# Designing an antibody Fv against a Haliea PqqD family chaperone

The target is the HPr-rel-A system PqqD family peptide chaperone from Haliea.

Target sequence, whose residues appear without a prefix: MMHGWQLTSHDTLILEEVGDCVAVYSSATGETHLLDALPAEVLSCLSSGACLTHLELAVAVAEVADEPWENWQPQVCNVLERLASMQLVERFAR

Starting Fv, numbered sequentially along its heavy (H:) and light (L:) chains: VH: QVQLVQSGAEVKKPGASVKVSCKAFGYTFTDFPMHWVRQAPGQGLEWVGWIDPEDGDTNYAQKFQGRVTMTRDTSISTAYMELSRLRSDDTAVYYCARGTKLGRKFLIWGQGTMVTVSS VL: DIQMTQSPSSVSASVGDRVTIACRASESIIMMLNWYQQRPGKAPQLLIYAVFRLHSGVPSRFSGSGSGTDFTLTINSLQPEDFATYYCQQYGSLPWTFGGGTKLEIK

Every structure and every effect on binding described here is computed rather than measured.

## Candidate 1: H:R104Q and L:Y49N

With H:R104Q and L:Y49N, predicted affinity increases over the starting design. In CDR-H3, H:R104 forms salt bridges with E63 and D66 and hydrogen bonds to the A62 and E67 backbone, whereas glutamine only grazes E63. Framework residue L:N49 keeps the tyrosine's packing against E63 and adds a hydrogen bond, which may help offset those losses. Both mutations carry forward into the current lead.

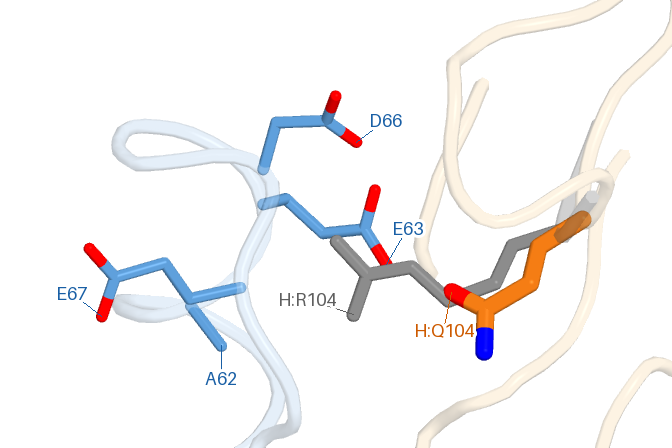
H:R104Q near A62, E63, D66 and E67, with the old side chain gray, the new one orange and target residues blue. The close-ups each come from a single predicted structure, whose polar contacts are dashed; the text counts only contacts that most of the models share.

## Candidate 2: H:T100Y and L:F52M

Adding H:T100Y and L:F52M is predicted to impair binding severely. The tyrosine rests against D66, which H:T100 hardly reaches. In CDR-L2, however, L:F52 spans the helical residues C45 and A60, and methionine keeps only C45. A flexible chain may cover this patch less well than a ring.

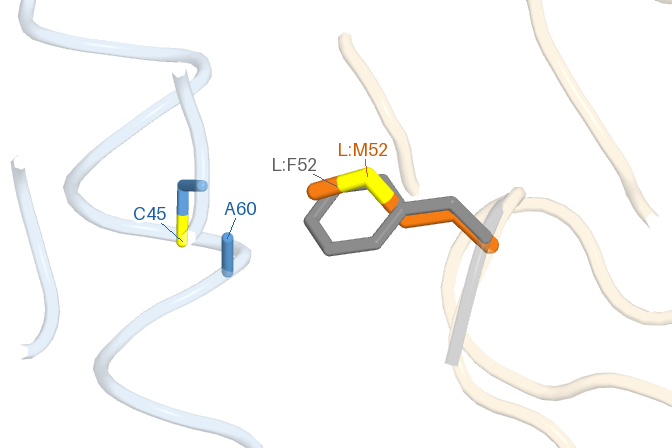
L:F52M beside C45 and A60.

## Candidate 3: H:L102D and L:F52W

Predicted affinity decreases sharply with H:L102D and L:F52W, and the complex has no reliable pose. In the current lead, H:L102 lies along loop residues D66, E67 and P68, where an aspartate would probably be repelled. Tryptophan may also be too large for the C45/A60 patch.

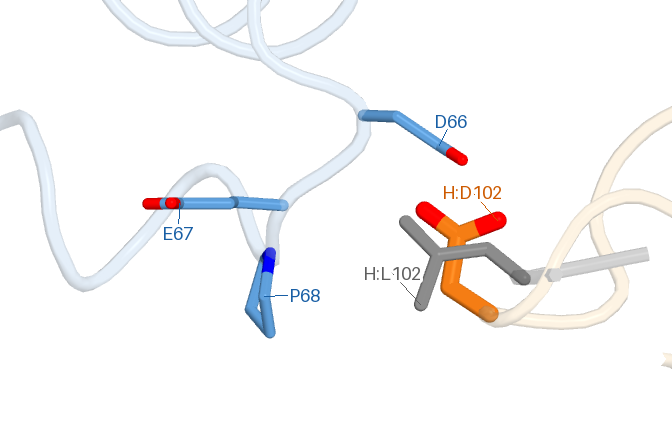
H:L102D beside D66, E67 and P68.

## Candidate 4: L:I30V and L:R53Y

The pair L:I30V and L:R53Y greatly underperforms the current lead in silico. Its placement is uncertain, so we can only reason from the old contacts. Valine shortens a CDR-L1 side chain that touches L55, E56, V59 and W69. Tyrosine cannot replace the salt bridge from L:R53 to E41, and may also lose its hydrogen bond to the A60 backbone.

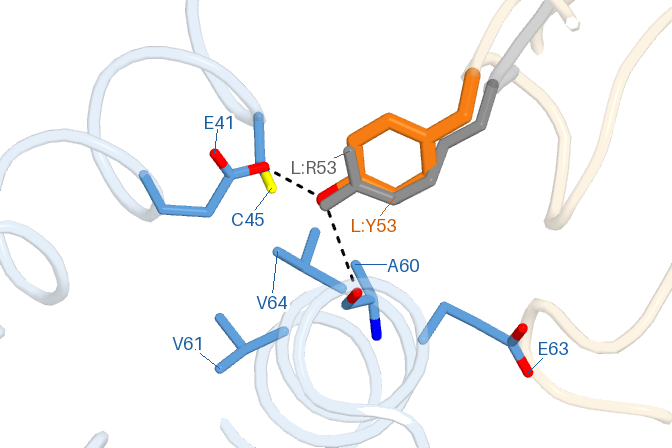
L:R53Y with E41, A60 and nearby target residues.

## Candidate 5: L:A50G and L:F52V

L:A50G with L:F52V is predicted to impair binding. The Fv docks differently: these positions lose their packing on E63, C45 and A60, with glycine just brushing S44 and valine the target's L15. Shrinking both side chains plausibly leaves CDR-L2 too little surface to hold its place.

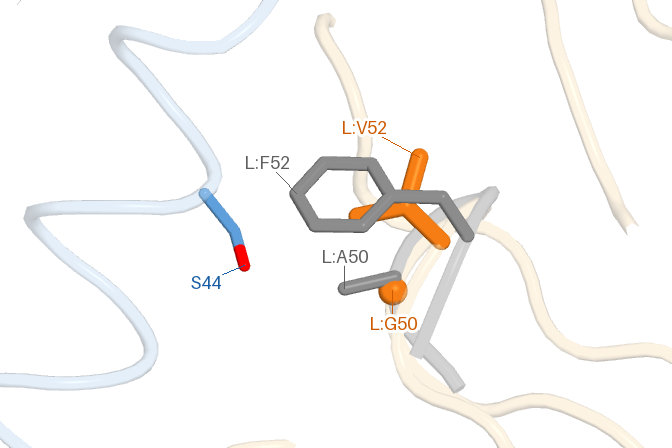
L:F52V and L:A50G with S44, the old binder superimposed on the new pose.

## Candidate 6: L:M32H and L:F52H

Introducing L:M32H and L:F52H brings a large decrease in predicted affinity. No dependable binding mode emerges. L:M32 normally sits against V59 and W69, so both histidines put polar rings where the current lead makes nonpolar contacts, probably a poor exchange.

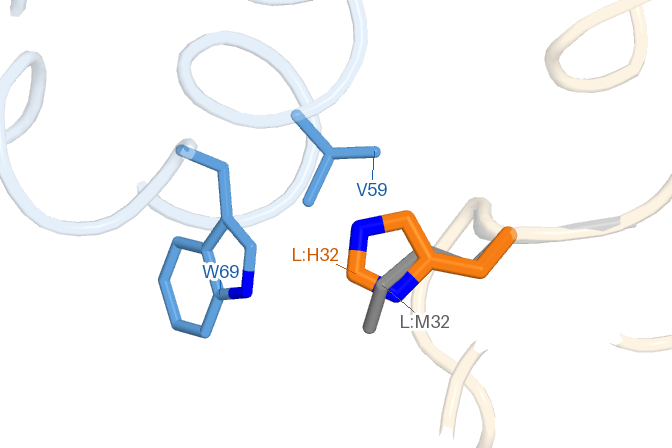
L:M32H near V59 and W69, with the variant overlaid on the earlier pose.

## Candidate 7: L:N49S and L:F52S

This candidate, L:N49S plus L:F52S, underperforms in silico. L:S49 still hydrogen bonds to E63 but no longer packs against it, and L:S52 makes no lasting contact. Elsewhere, L:R53 gains a salt bridge to E63 and packing on V64, while L:M31 leaves V59 and L:Y91 loses its hydrogen bond to E63. Uncovering C45 and A60 is a likely cost.

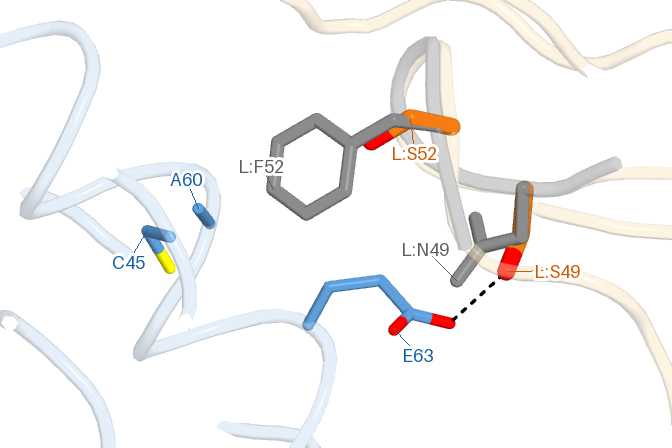
L:N49S and L:F52S with C45, A60 and E63.

## Candidate 8: L:M32D and L:Y91F

Together, L:M32D and L:Y91F are predicted to impair binding greatly, and the Fv cannot be placed with confidence. Aspartate would bring a charge against hydrophobic V59 and W69. In CDR-L3, phenylalanine lacks the hydroxyl that lets L:Y91 hydrogen bond to E63.

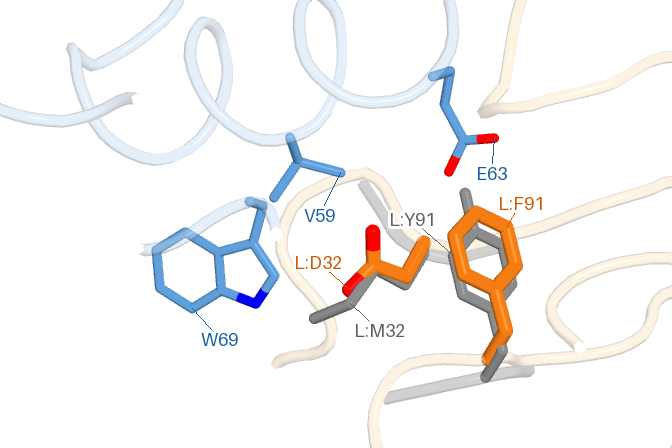
L:M32D and L:Y91F near V59, E63 and W69, overlaid on the earlier pose.

## Candidate 9: H:L102F and L:M31F

With H:L102F and L:M31F, predicted affinity decreases steeply. The pose is unresolved. In the current lead, L:M31 fits against L52, E56 and V59, where a rigid ring may crowd the helix, though added bulk at H:102 could also contribute.

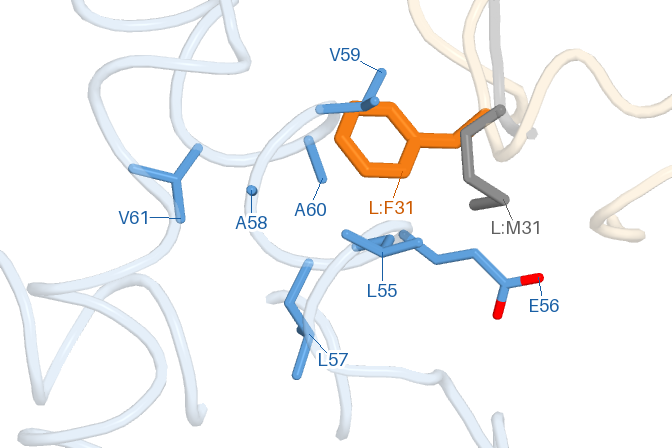
L:M31F against target residues L55 to V61, overlaid on the earlier pose.

## Candidate 10: H:L102G and L:M31Y

H:L102G combined with L:M31Y underperforms by a wide margin in silico, again without a trustworthy pose. Glycine removes the side chain that covers D66, E67 and P68. Tyrosine may be as hard to accommodate at L:31 as phenylalanine.

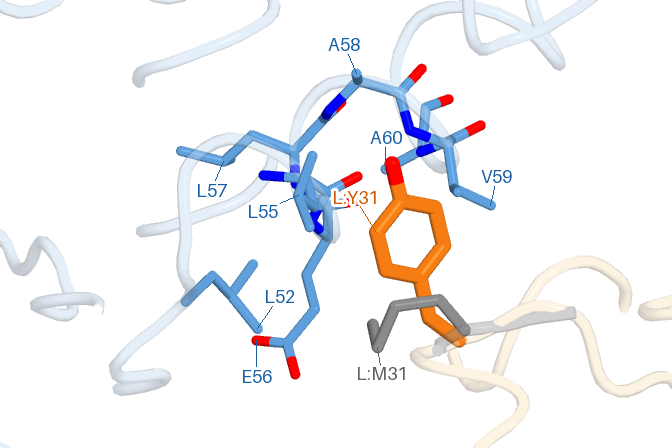
L:M31Y near L52, E56 and V59, overlaid on the earlier pose.

## Candidate 11: L:F52M and L:R53Y

Pairing L:F52M with L:R53Y is predicted to impair binding heavily. Candidate 2 retains a defined pose with L:F52M, but neither candidate carrying L:R53Y does. This suggests that the arginine's bonds to E41 and A60 help anchor CDR-L2, although that mutation is never tested alone.

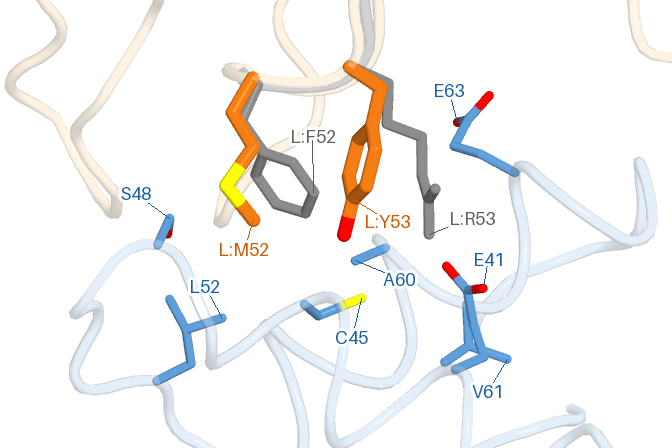
L:R53Y and L:F52M near E41, C45 and A60, overlaid on the earlier pose.

## Candidate 12: L:I30T and L:R53K

A large decrease in predicted affinity follows L:I30T and L:R53K. The new contacts are too uncertain to read. Threonine brings a hydroxyl to a largely hydrophobic patch, and lysine, although positive, may be unable to reach both E41 and the A60 backbone as arginine does.

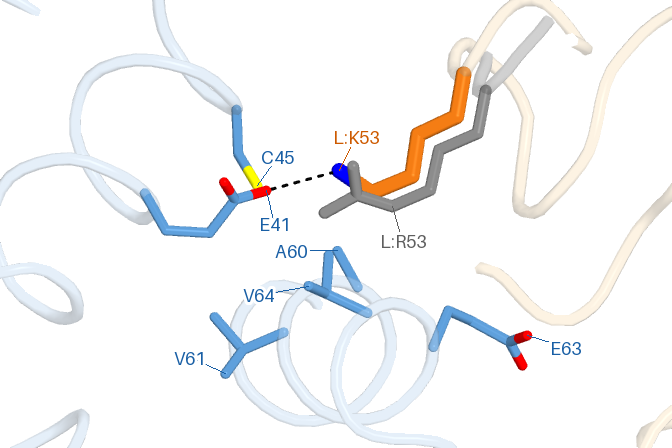
L:R53K with E41, A60 and nearby target residues.

## Candidate 13: H:L102V and L:F52Y

The Fv carrying H:L102V and L:F52Y underperforms in silico. Valine keeps E67 and P68, trading packing on D66 for a backbone hydrogen bond. Tyrosine loses C45 and only skims A60, perhaps because its hydroxyl fits poorly there. Packing of L:M31 on V59 and of L:S67 on E56 also disappears.

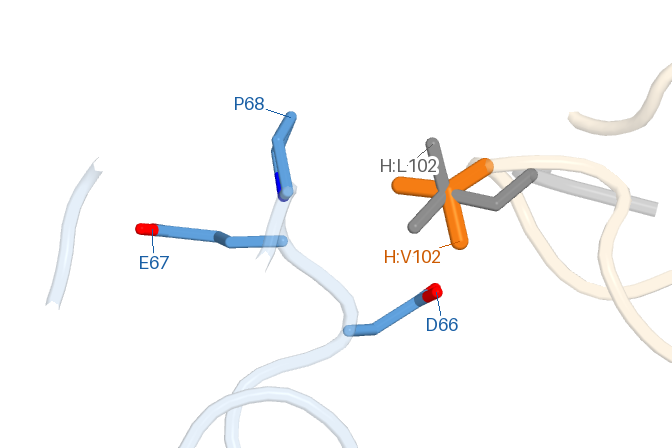
H:L102V beside D66, E67 and P68.

## Candidate 14: L:M31N and L:M32F

L:M31N and L:M32F are predicted to impair binding markedly, leaving no convincing pose. Both methionines touch V59 in the current lead. Asparagine is shorter and polar, and phenylalanine is bulkier and stiffer, so the pair probably conforms less well to the helix.

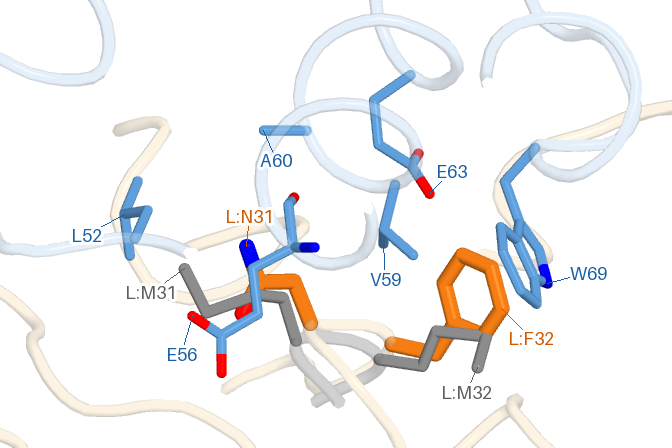
L:M32F and L:M31N near L52, E56, V59 and W69, overlaid on the earlier pose.

## Candidate 15: L:I30L and L:A50R

Predicted affinity decreases greatly with L:I30L and L:A50R. With no secure pose, the explanation is tentative. Leucine branches differently and may fit L55, V59 and W69 poorly. Arginine could complement E63 in charge, but may lack room where alanine sits.

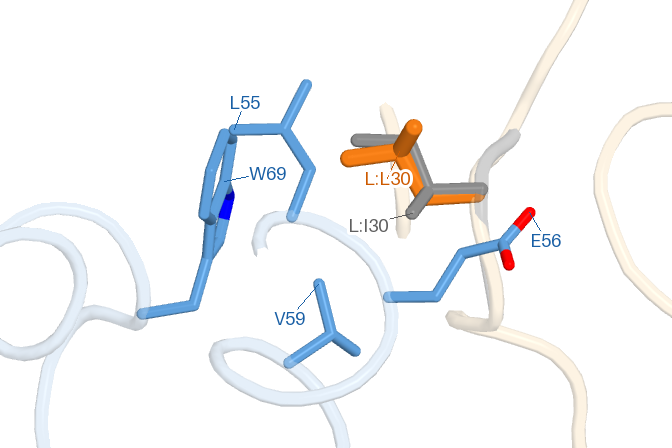
L:I30L near L55, E56, V59 and W69, overlaid on the earlier pose.

## Candidate 16: H:L102F and H:Q104D

In silico, H:L102F with H:Q104D underperforms the current lead. Phenylalanine keeps D66, E67 and P68 and adds a backbone hydrogen bond to D66, while H:D104 has no persistent partner. These contacts do not explain the loss, though repulsion between aspartate and this acidic surface might. The surviving pose hints that L:M31F is the more disruptive mutation in candidate 9.

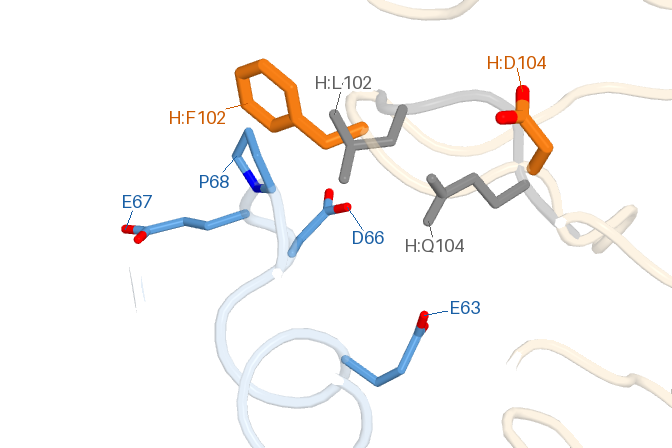
H:L102F and H:Q104D with E63, D66, E67 and P68.

## Candidate 17: H:T100K and L:N49K

H:T100K and L:N49K are predicted to improve binding, and both are kept. H:K100 now packs against D66, and L:K49 stays against E63 without the asparagine's hydrogen bond. Neither lysine forms a salt bridge, but their charge plausibly suits these acidic neighbors. L:R53 gains a salt bridge to E63 and packing on V64, while L:M31 loses V59 and L:Y91 its hydrogen bond to E63. Candidate 7 shows the same shifts, so they alone cannot explain the gain.

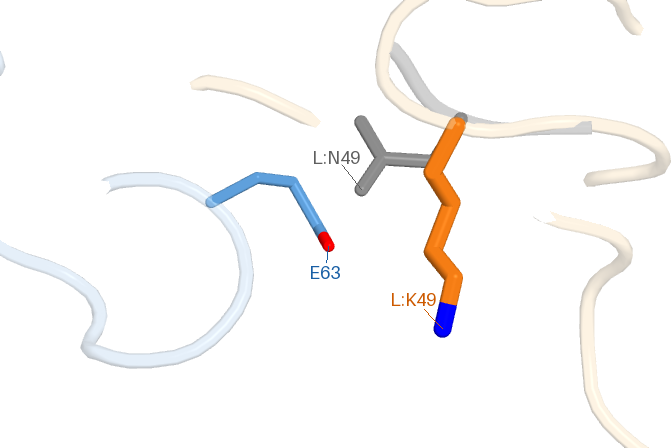
L:N49K beside E63.

## The resulting design: H:T100K, H:R104Q and L:Y49K

Candidate 17 is the best overall and far outperforms the starting Fv in silico, with moderate confidence in its modelled interface.

Final sequence: VH: QVQLVQSGAEVKKPGASVKVSCKAFGYTFTDFPMHWVRQAPGQGLEWVGWIDPEDGDTNYAQKFQGRVTMTRDTSISTAYMELSRLRSDDTAVYYCARGKKLGQKFLIWGQGTMVTVSS VL: DIQMTQSPSSVSASVGDRVTIACRASESIIMMLNWYQQRPGKAPQLLIKAVFRLHSGVPSRFSGSGSGTDFTLTINSLQPEDFATYYCQQYGSLPWTFGGGTKLEIK

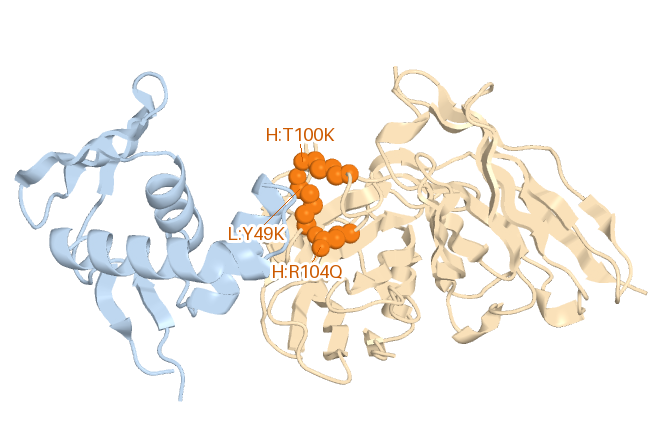
The final complex, with the target pale blue, the binder pale orange and side chains that differ from the start as orange spheres.

## What this target wants from a binder

Because mutations come in pairs, preferences at individual positions are inferences. On the helical surface, the predictions favor closely fitted nonpolar side chains: L:I30 and L:M32 against V59 and W69, L:M31 against L52 and E56, and L:F52 across C45 and A60. Every candidate that replaces one of these underperforms in silico, as does every one that replaces H:L102 on the D66–P68 loop.

Around the acidic residues, they favor positive or neutral polar groups. L:R53 links E41, E63 and the A60 backbone, H:K105 pairs with E63, L:K49 and H:K100 lie against E63 and D66 respectively, and L:S67 hydrogen bonds to E56. Not every salt bridge is needed, since glutamine serves at H:104.

The predictions favor keeping alanine at L:50 and avoiding new acidic residues, polar substitutions on the hydrophobic patches, and rings at L:31 or L:32. Even conservative replacements of L:I30, L:F52 or L:R53 appear only in candidates with lower predicted affinity.